# Reading a nanobody interface on triosephosphate isomerase

The starting design is a nanobody that sits across loops and a helix end of its target, triosephosphate isomerase from Wolinella succinogenes. Every structure and binding effect described here is computed, not measured.

Target: MILAANFKTNHTRKSTRHYLERLSNFLFETSCEHDIFLFPPPLALDFFDDIGGVCIGTQNAYPAPSGAFTGEVGSEQLEELAIQTILIGHSERRGILGESQAFCAEKFRYYASLGYTIFYCIGESLEVRRAGIEATIRHNLSQLEGIDLSYPKLIIAYEPIWAIGTGVSASLEQIQETHAALKAHLSCPLLYGGSVNLSNIAEILALPEVDGALIGSASLKVEDFCQMIQKI

Starting binder: QLQLVESGGGLVQAGGSLRLSCTASGSVYWMGWFRQGPGKEREFVAVIRFSDDSAYYVDSVKGRFTISRDNAKNTLYLQMNSLKSEDTAVYYCAAPRPRNYSKEYWGKGTRVTVSS

The predicted pose of the binder on its target:
Amino acid sequence: MILAANFKTNHTRKSTRHYLERLSNFLFETSCEHDIFLFPPPLALDFFDDIGGVCIGTQNAYPAPSGAFTGEVGSEQLEELAIQTILIGHSERRGILGESQAFCAEKFRYYASLGYTIFYCIGESLEVRRAGIEATIRHNLSQLEGIDLSYPKLIIAYEPIWAIGTGVSASLEQIQETHAALKAHLSCPLLYGGSVNLSNIAEILALPEVDGALIGSASLKVEDFCQMIQKI
Amino acid sequence: QLQLVESGGGLVQAGGSLRLSCTASGSVYWMGWFRQGPGKEREFVAVIRFSDDSAYYVDSVKGRFTISRDNAKNTLYLQMNSLKSEDTAVYYCAAPRPRNYSKEYWGKGTRVTVSS
């Protein structure tokens, strides 16, 4: 299974290191065989080379090594920190920060050309979901326009927007139906996200169409994230 | 432990061909090639996914290089055709460490020199 913790705009450099030390010890003591990823906010990224068992990725970066891109992080800076994993197209970046599908595809092409592991996010609004499963699938596939789906290090995270940060996950039937329909078009791993927590993770990951989870607020405490890893 | 053993490097004239190989001691989800030219940063070359043989190449090698594998032998190949002087580099085989995708495991590299 692939389990990814998205910190969003939480934690600091110091608290992330403390989190990682405890998580790494847990993974070692339990001989964990799952693929564990962590996405700290930009200022919490550091050189964590002395901490094993966890892959560290960036929540975002500009599709350039460096240049006249005030406020952005480029690949030259990520390389210094040995970061080779990126999250692209999260709904908060699309919806709050206005990132276009064309810009998401540009980020994909740039970081794929560097051999990065790419977590690519898709997800529909409640309005689209209410229009039915065919509209839902069409919308989610449209968010893959310009993405090379055969890229070997691609991982797709399906997060229905109406389930992000709401405490309400999609039902198991909705997850299974949506993942099955999307997987007909995909050969890469497909993760579920949206209010994943201790109470539902075991049932969600028991679905054969689900390859793992992208976990937000429920992952912020290392003890809770470790307990979720144990349940699977 | 995953061990990566590379071979196939050497001296070749421009326009020539070489085949690199890399044997892995265990199961992996993907394998790839990186290279580092004289005085240059390490660069990505190609990667293949073991579940379905999907491959991806950097633009500078498309049409000239072919990545492939032999699953029965846990062996990765890079067929390099129409070699150019710009292809002169140490070529590294790479794979993810088991249960840790944040740190790629690397071979010692094999040197390829393309003479004009």

Numbering runs sequentially along each chain, without an antibody scheme. The binder's Trp30, Val47, Arg49 and Tyr56 gather around target Tyr151, Pro152 and Lys153, and binder Glu104 forms a salt bridge with that lysine. Binder Phe44 rests against target Leu114 and Gly115.

Each step mutates the parent, the best binder so far. Mutations carry forward only when a variant becomes the new parent.

## Step 1: tyrosine 101 to leucine, serine 102 to alanine

Both residues graze target Cys55. What happens without their hydroxyls?

Prediction: The variant ranks about the same, so the parent stays. The pose shifts and binder Leu101 meets target Phe48 through Ile51, but hydrogen bonds to target Tyr151 and Ser187 are lost. Gains and losses may cancel.

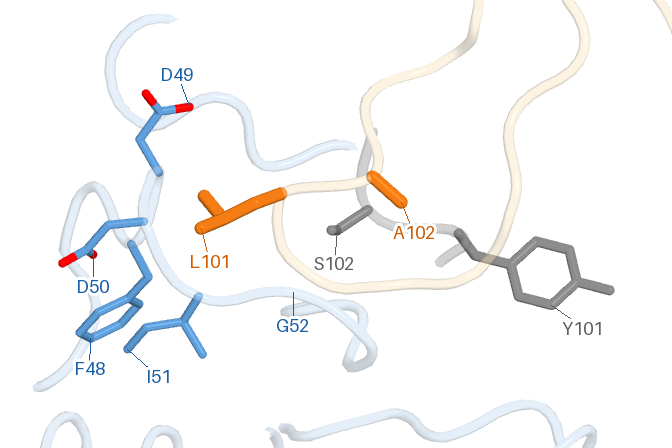
Tyrosine 101 to leucine and serine 102 to alanine near target Phe48 through Gly52, with old side chains gray (overlaid on the new pose), new ones orange and target residues blue. Here and below, any dashes link polar atoms that lie close in one sampled model; the discussion ignores those that don't recur across predictions.

## Step 2: phenylalanine 50 to tryptophan, proline 96 to alanine

Neither residue touches the target steadily. Does changing them matter?

Prediction: This design ranks better and becomes the parent. Neither new residue makes steady contact, but the pose shifts, and binder Asn100 gains a backbone hydrogen bond to target Asp35. The effect may be indirect, through loop shape.

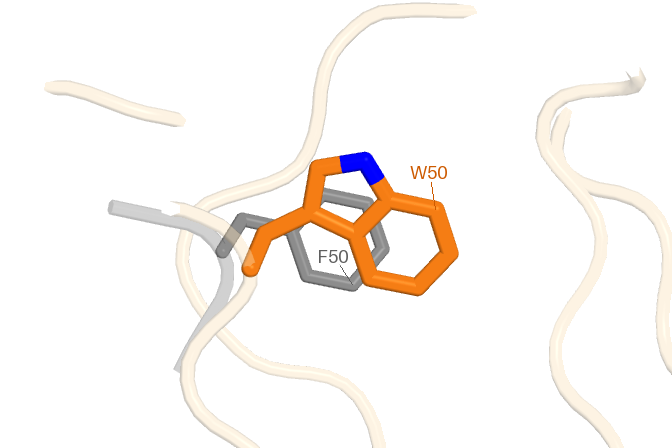
Phenylalanine 50 to tryptophan, with no target residue close enough to draw.

## Step 3: isoleucine 48 to alanine, tyrosine 56 to arginine

The isoleucine brushes target Pro152, while the tyrosine lies against target Ala112, Asp148 and Tyr151. How does a positive charge fare here?

Prediction: It ranks far worse. Binder Arg56 forms a salt bridge with target Asp148 but leaves target Ala112. The charge pair may not repay the lost aromatic packing, and shrinking the isoleucine could also contribute.

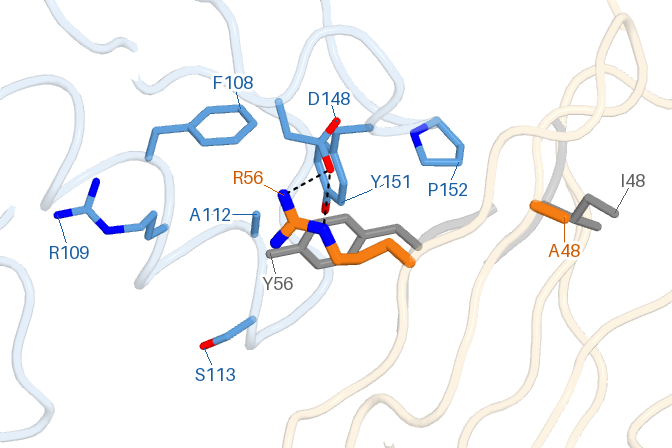
Tyrosine 56 to arginine and isoleucine 48 to alanine, with target Ala112, Asp148, Tyr151 and Pro152.

## Step 4: arginine 49 to isoleucine, serine 54 to glutamine

The arginine hydrogen-bonds to the backbone of target Tyr151 and touches target Pro152 and Ser187. The serine meets target Ser150. What follows from replacing both?

Prediction: The variant is predicted to bind far worse. Binder Gln54 still meets target Ser150, but binder Ile49 keeps only target Pro152. Its side chain cannot donate a hydrogen bond, a plausible cost.

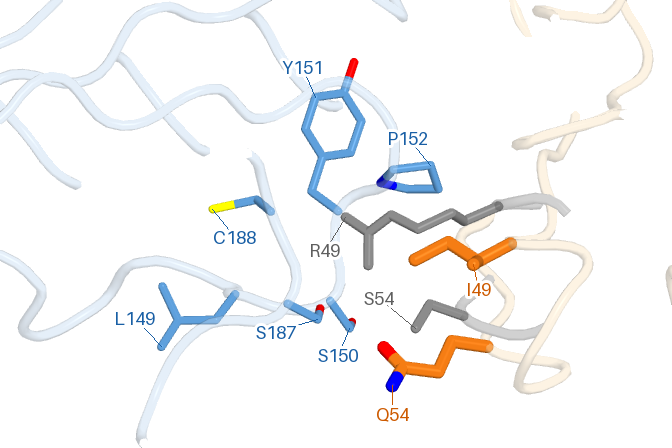
Arginine 49 to isoleucine and serine 54 to glutamine, beside target Ser150, Tyr151, Pro152 and Ser187.

## Step 5: valine 47 to tyrosine, isoleucine 48 to valine, arginine 99 to asparagine

The valine rests on target Pro152, which the isoleucine skims, and the arginine grazes target Glu33 and Asp35. Does a ring suit the valine's place?

Prediction: The trio ranks far worse. Binder Tyr47 spans target Tyr151 through Lys153, while binder Phe44 loses target Ser113 and Leu114. The added bulk may displace neighbouring contacts.

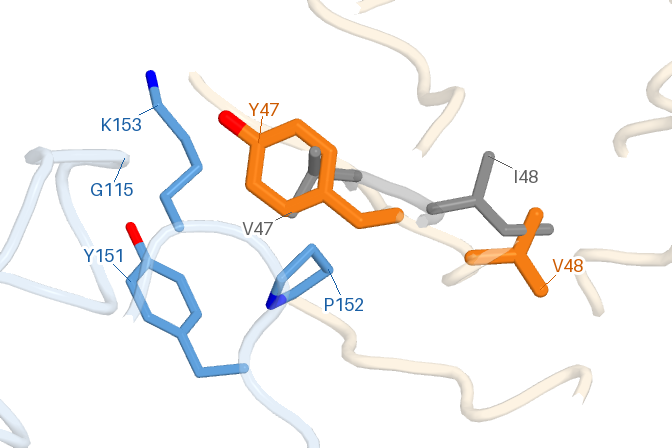
Valine 47 to tyrosine and isoleucine 48 to valine, near target Gly115 and Tyr151 through Lys153.

## Step 6: isoleucine 48 to tyrosine, arginine 49 to threonine

The isoleucine only just reaches target Pro152, and the arginine bonds to target Tyr151. What if the first grows and the second shrinks?

Prediction: The result ranks far worse. Binder Tyr48 finds no steady contact, and binder Thr49 touches only target Pro152. Threonine is polar but probably too short to replace the arginine's bond.

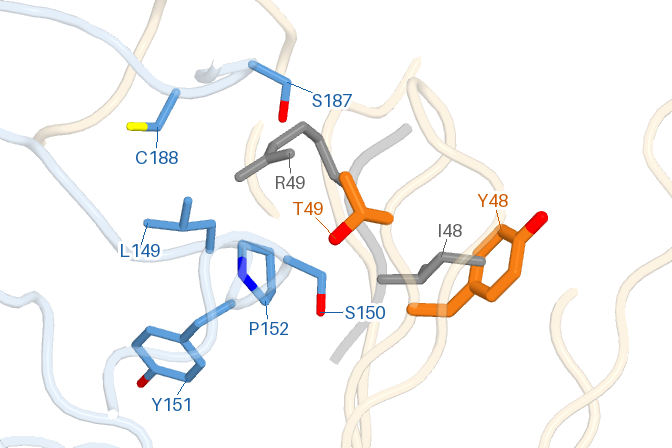
Arginine 49 to threonine and isoleucine 48 to tyrosine, with target Tyr151, Pro152 and Ser187.

## Step 7: asparagine 100 to serine, serine 102 to asparagine

Both residues hydrogen-bond through their backbones to target Asp35, and the serine also touches target Phe37. Can they trade places?

Prediction: The swap is predicted to bind worse. Binder Asn102 bonds to the backbones of target Ile36 and Gly53, but both original bonds to target Asp35 disappear, suggesting that those are worth more.

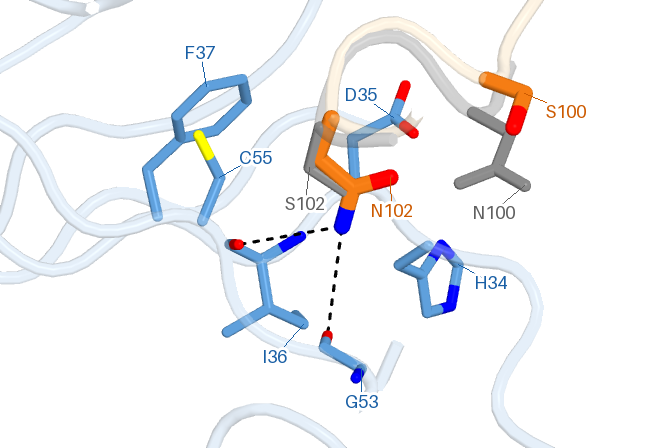
Serine 102 to asparagine and asparagine 100 to serine, beside target Asp35, Ile36, Phe37 and Gly53.

## Step 8: isoleucine 48 to methionine, arginine 49 to asparagine, glutamate 104 to tyrosine

These residues respectively brush target Pro152, bond to target Tyr151 and pair with target Lys153. How do neutral replacements compare?

Prediction: They rank worse. Binder Asn49 bonds to the backbone of target Ser150 instead, and binder Tyr104 hydrogen-bonds to the lysine. These links may only partly replace the original bond and salt bridge.

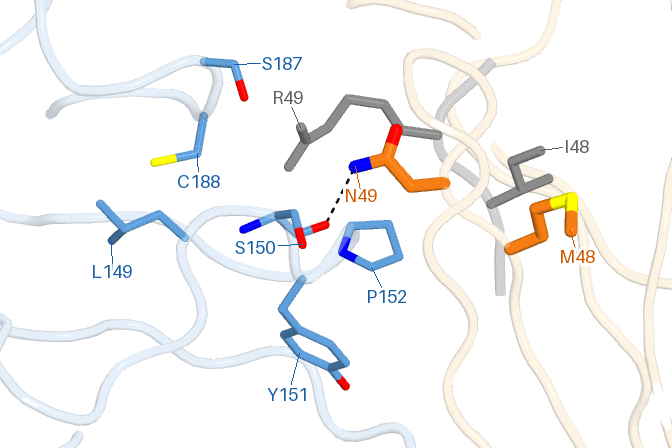
Arginine 49 to asparagine and isoleucine 48 to methionine, near target Ser150 through Pro152.

## Step 9: tryptophan 30 to aspartate, tyrosine 56 to valine

The tryptophan lies against target Lys153, and the tyrosine against target Ala112, Asp148 and Tyr151. What do an acid and a small hydrophobic residue do there?

Prediction: The design ranks far worse, with no reliable pose from which to read contacts. Losing two rings plausibly removes too much packing surface.

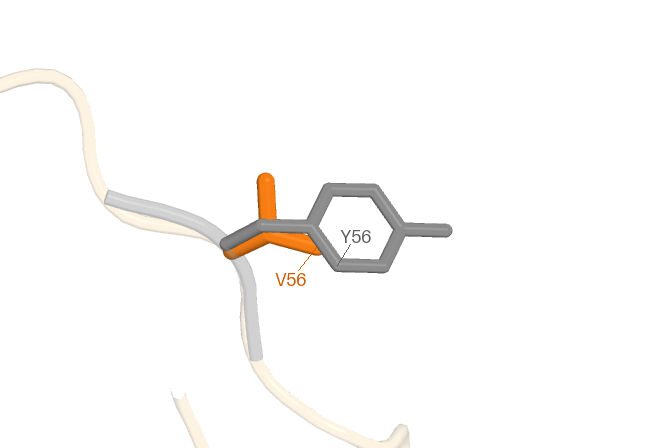
Tyrosine 56 to valine, with the old binder overlaid on the new pose and no target residue near enough to draw.

## Step 10: tryptophan 30 to glutamate, isoleucine 48 to phenylalanine, aspartate 52 to threonine

The tryptophan covers target Lys153, while the other two lightly touch target Pro152 and Ser187, respectively. Does a longer acid suit the lysine?

Prediction: This combination is predicted to bind far worse, and its placement is uncertain. The lysine's hydrocarbon stem may favor a ring over another charge, though three mutations blur the cause.

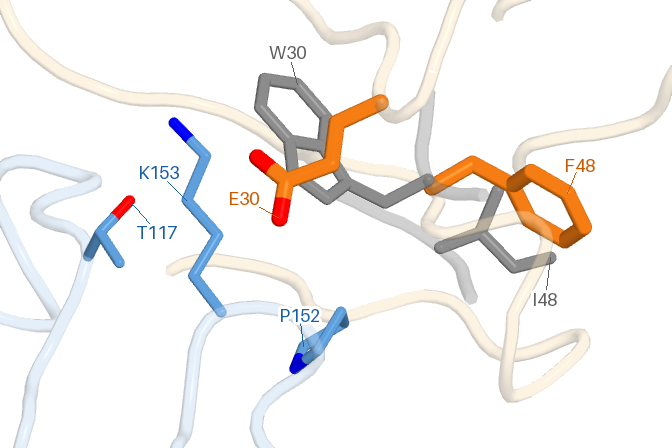
Tryptophan 30 to glutamate and isoleucine 48 to phenylalanine, with target Thr117, Pro152 and Lys153.

## Step 11: alanine 55 to threonine, alanine 96 to valine, serine 102 to alanine

Binder Ala55 grazes target Ser150, binder Ala96 has no steady partner, and the serine sits on target Asp35 and Phe37. What do three modest mutations add up to?

Prediction: The variant ranks better and takes over as parent. Binder Ala102 keeps the serine's contacts, backbone bond included, so the hydroxyl seems dispensable. Binder Thr55 skims target Pro152, and binder Val96 makes no steady contact. These contacts do not explain the gain.

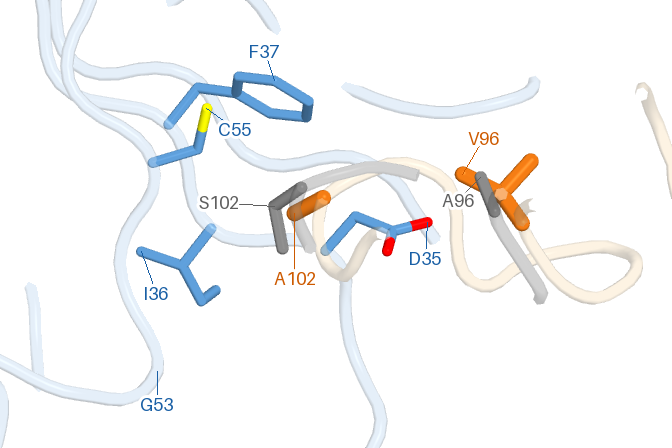
Serine 102 to alanine and alanine 96 to valine, with target Asp35 through Phe37.

## Step 12: tyrosine 56 to valine, alanine 102 to valine

The tyrosine now touches target Ala112 and Tyr151, and the alanine target Asp35 and Phe37. Does valine serve at both sites?

Prediction: The pair ranks far worse. Binder Val102 preserves the alanine's contacts, but binder Val56 loses target Ala112, and binder Tyr101 stops packing against target Asp35. Valine probably lacks the ring's reach.

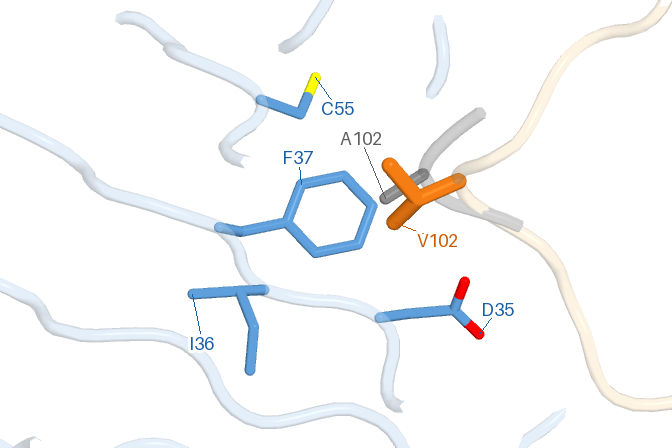
Alanine 102 to valine, beside target Asp35, Ile36, Phe37 and Cys55.

## Step 13: threonine 55 to isoleucine, valine 96 to proline, alanine 102 to asparagine

The threonine skims target Pro152, the valine has no steady contact, and the alanine's backbone bonds to target Asp35. How does the binder respond?

Prediction: It is predicted to bind worse. Binder Asn102 moves to hydrogen-bond with target Phe48, Asp49 and Ile51, and binder positions 101 and 102 lose their bonds to target Asp35. The loop seems to settle at a less favorable site.

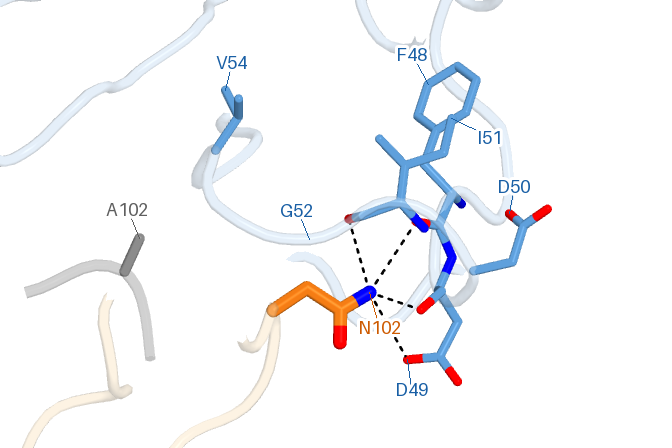
Alanine 102 to asparagine near target Phe48, Asp49 and Ile51, with the old binder overlaid on the new pose.

## Step 14: tyrosine 29 to serine, serine 54 to phenylalanine

The tyrosine lightly touches target Pro152 and Ser187 through Pro189, and the serine meets target Ser150. What if one site loses a ring and the other gains one?

Prediction: The design ranks far worse and has no dependable pose. Lost loop support or crowding near target Ser150 could be responsible.

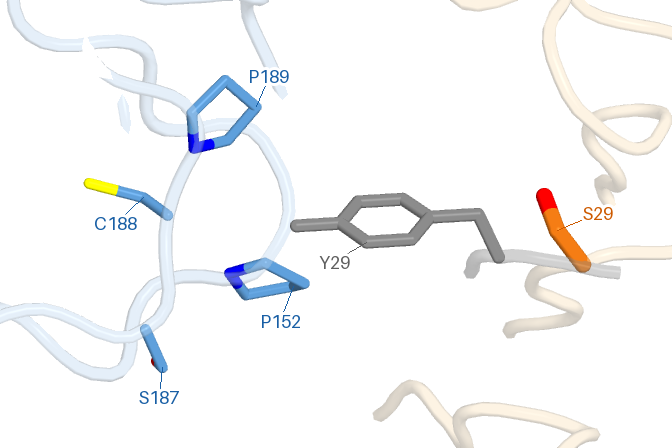
Tyrosine 29 to serine, with target Pro152 and Ser187 through Pro189.

## Step 15: tryptophan 30 to glutamate, serine 54 to lysine, asparagine 100 to tyrosine

The tryptophan covers target Pro152 and Lys153, the serine meets target Ser150, and the asparagine's backbone bonds to target Asp35. How do two charges and a ring fit?

Prediction: They rank far worse, leaving the pose unresolved. As in steps 9 and 10, losing the tryptophan is a suspect, though not an isolated one.

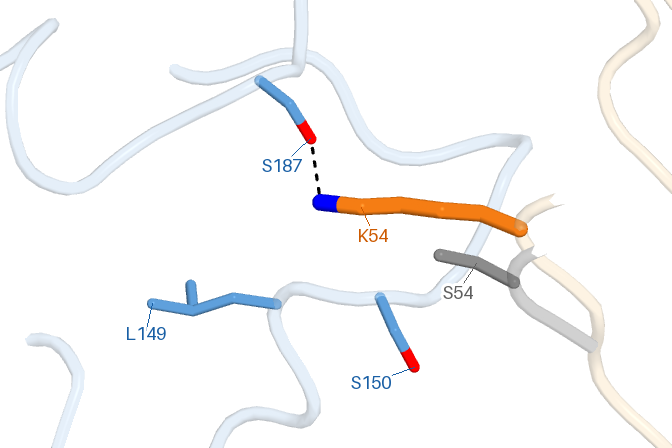
Serine 54 to lysine, near target Leu149, Ser150 and Ser187.

## Step 16: arginine 49 to asparagine, aspartate 52 to histidine

The arginine hydrogen-bonds to target Tyr151 and Ser187, and the aspartate brushes the latter. Can another polar pair do this work?

Prediction: The variant ranks worse. Binder His52 bonds to target Ser187, but binder Asn49 only touches target Pro152. The lost bond to target Tyr151 may account for the shortfall.

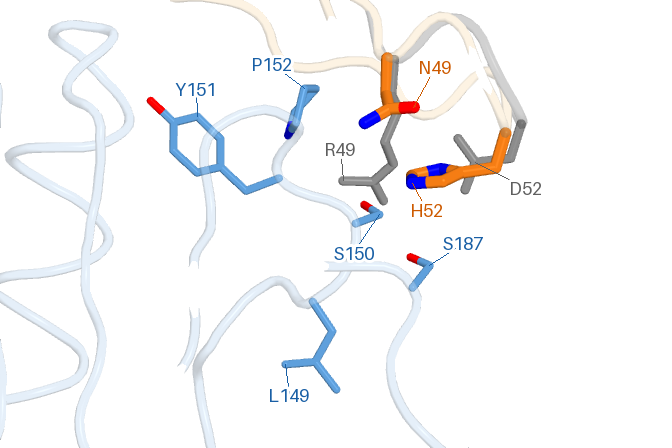
Arginine 49 to asparagine and aspartate 52 to histidine, beside target Tyr151, Pro152 and Ser187.

## Step 17: arginine 49 to phenylalanine, glutamate 104 to glutamine

The arginine links target Tyr151 and Ser187, while the glutamate pairs with target Lys153. What happens with a ring and an amide instead?

Prediction: This design is predicted to bind far worse, and no trustworthy pose emerges. Phenylalanine cannot supply the arginine's hydrogen bonds, nor glutamine a salt bridge, so two anchors probably go together.

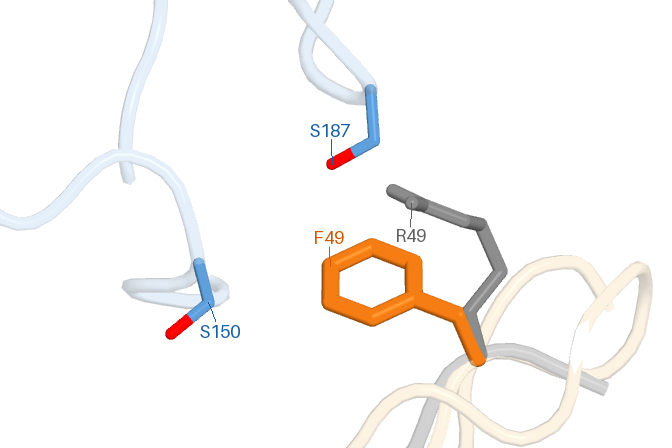
Arginine 49 to phenylalanine near target Ser150 and Ser187, with the old binder overlaid on the new pose.

## Step 18: aspartate 53 to alanine, serine 54 to glycine, tyrosine 101 to leucine

The aspartate has no steady partner, the serine meets target Ser150, and the tyrosine touches target Ile2, Asp35 and Pro189. What does trimming all three do?

Prediction: The ranking is essentially unchanged, and the parent stays. Binder Leu101 loses the ring's packing but keeps a backbone bond to target Asp35, which may be what matters more here.

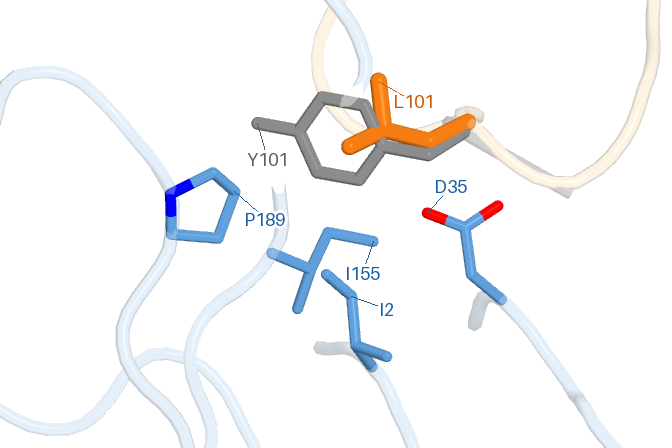
Tyrosine 101 to leucine, with target Ile2, Asp35, Ile155 and Pro189.

## Step 19: tyrosine 101 to leucine, lysine 103 to arginine

The tyrosine again touches target Ile2, Asp35 and Pro189, while the lysine makes no steady contact. How does leucine fare in this company?

Prediction: The variant ranks slightly better and becomes the parent. Binder Leu101 keeps the backbone bond to target Asp35 and also rests against it. Binder Arg103 finds no steady partner, so the contacts leave the small gain unexplained.

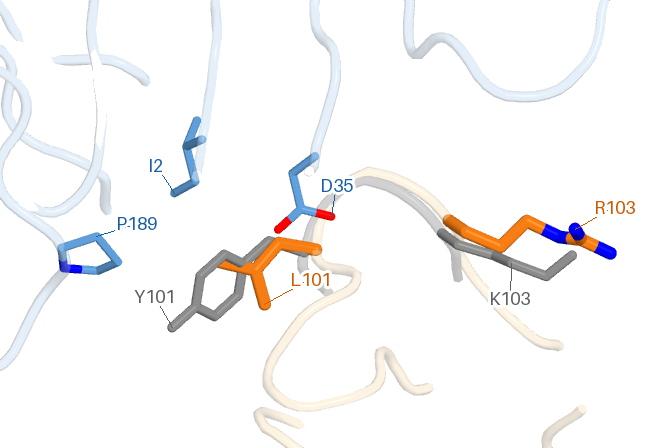
Tyrosine 101 to leucine and lysine 103 to arginine, with target Ile2, Asp35 and Pro189.

## What this target wants from a binder

The design from step 19 is the best overall and is predicted to bind far better than the start. It carries Trp50, Thr55, Val96, Leu101, Ala102 and Arg103, acquired in groups, so no single mutation earns the credit.

Final binder: QLQLVESGGGLVQAGGSLRLSCTASGSVYWMGWFRQGPGKEREFVAVIRWSDDSTYYVDSVKGRFTISRDNAKNTLYLQMNSLKSEDTAVYYCAAVRPRNLAREYWGKGTRVTVSS

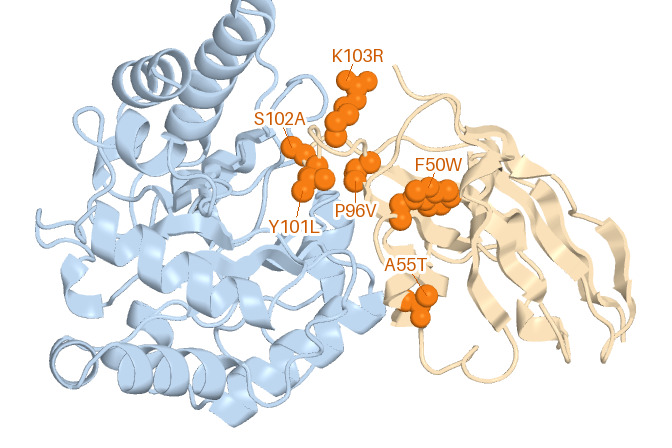
The final complex, with the target pale blue, the binder pale orange and side chains that differ from the start as orange spheres.

The predictions favor preserving the grip around target Tyr151 through Lys153. On the binder, that means a long hydrogen-bond donor at Arg49, aromatic rings at Trp30 and Tyr56, a compact hydrophobic residue at Val47 and a negative charge at Glu104. Binder Phe44, never mutated, covers target Ser113 through Gly115. At a second site, the predictions favor backbone bonds from binder positions 101 and 102 to target Asp35, with leucine or tyrosine at 101 and a small residue at 102.

The changes to avoid, each seen only alongside other mutations, are replacing binder Trp30, Ile48, Arg49, Tyr56 or Glu104 and enlarging binder positions 47, 54 or 102. The predicted gains come from changes around the main contacts that leave those anchors in place.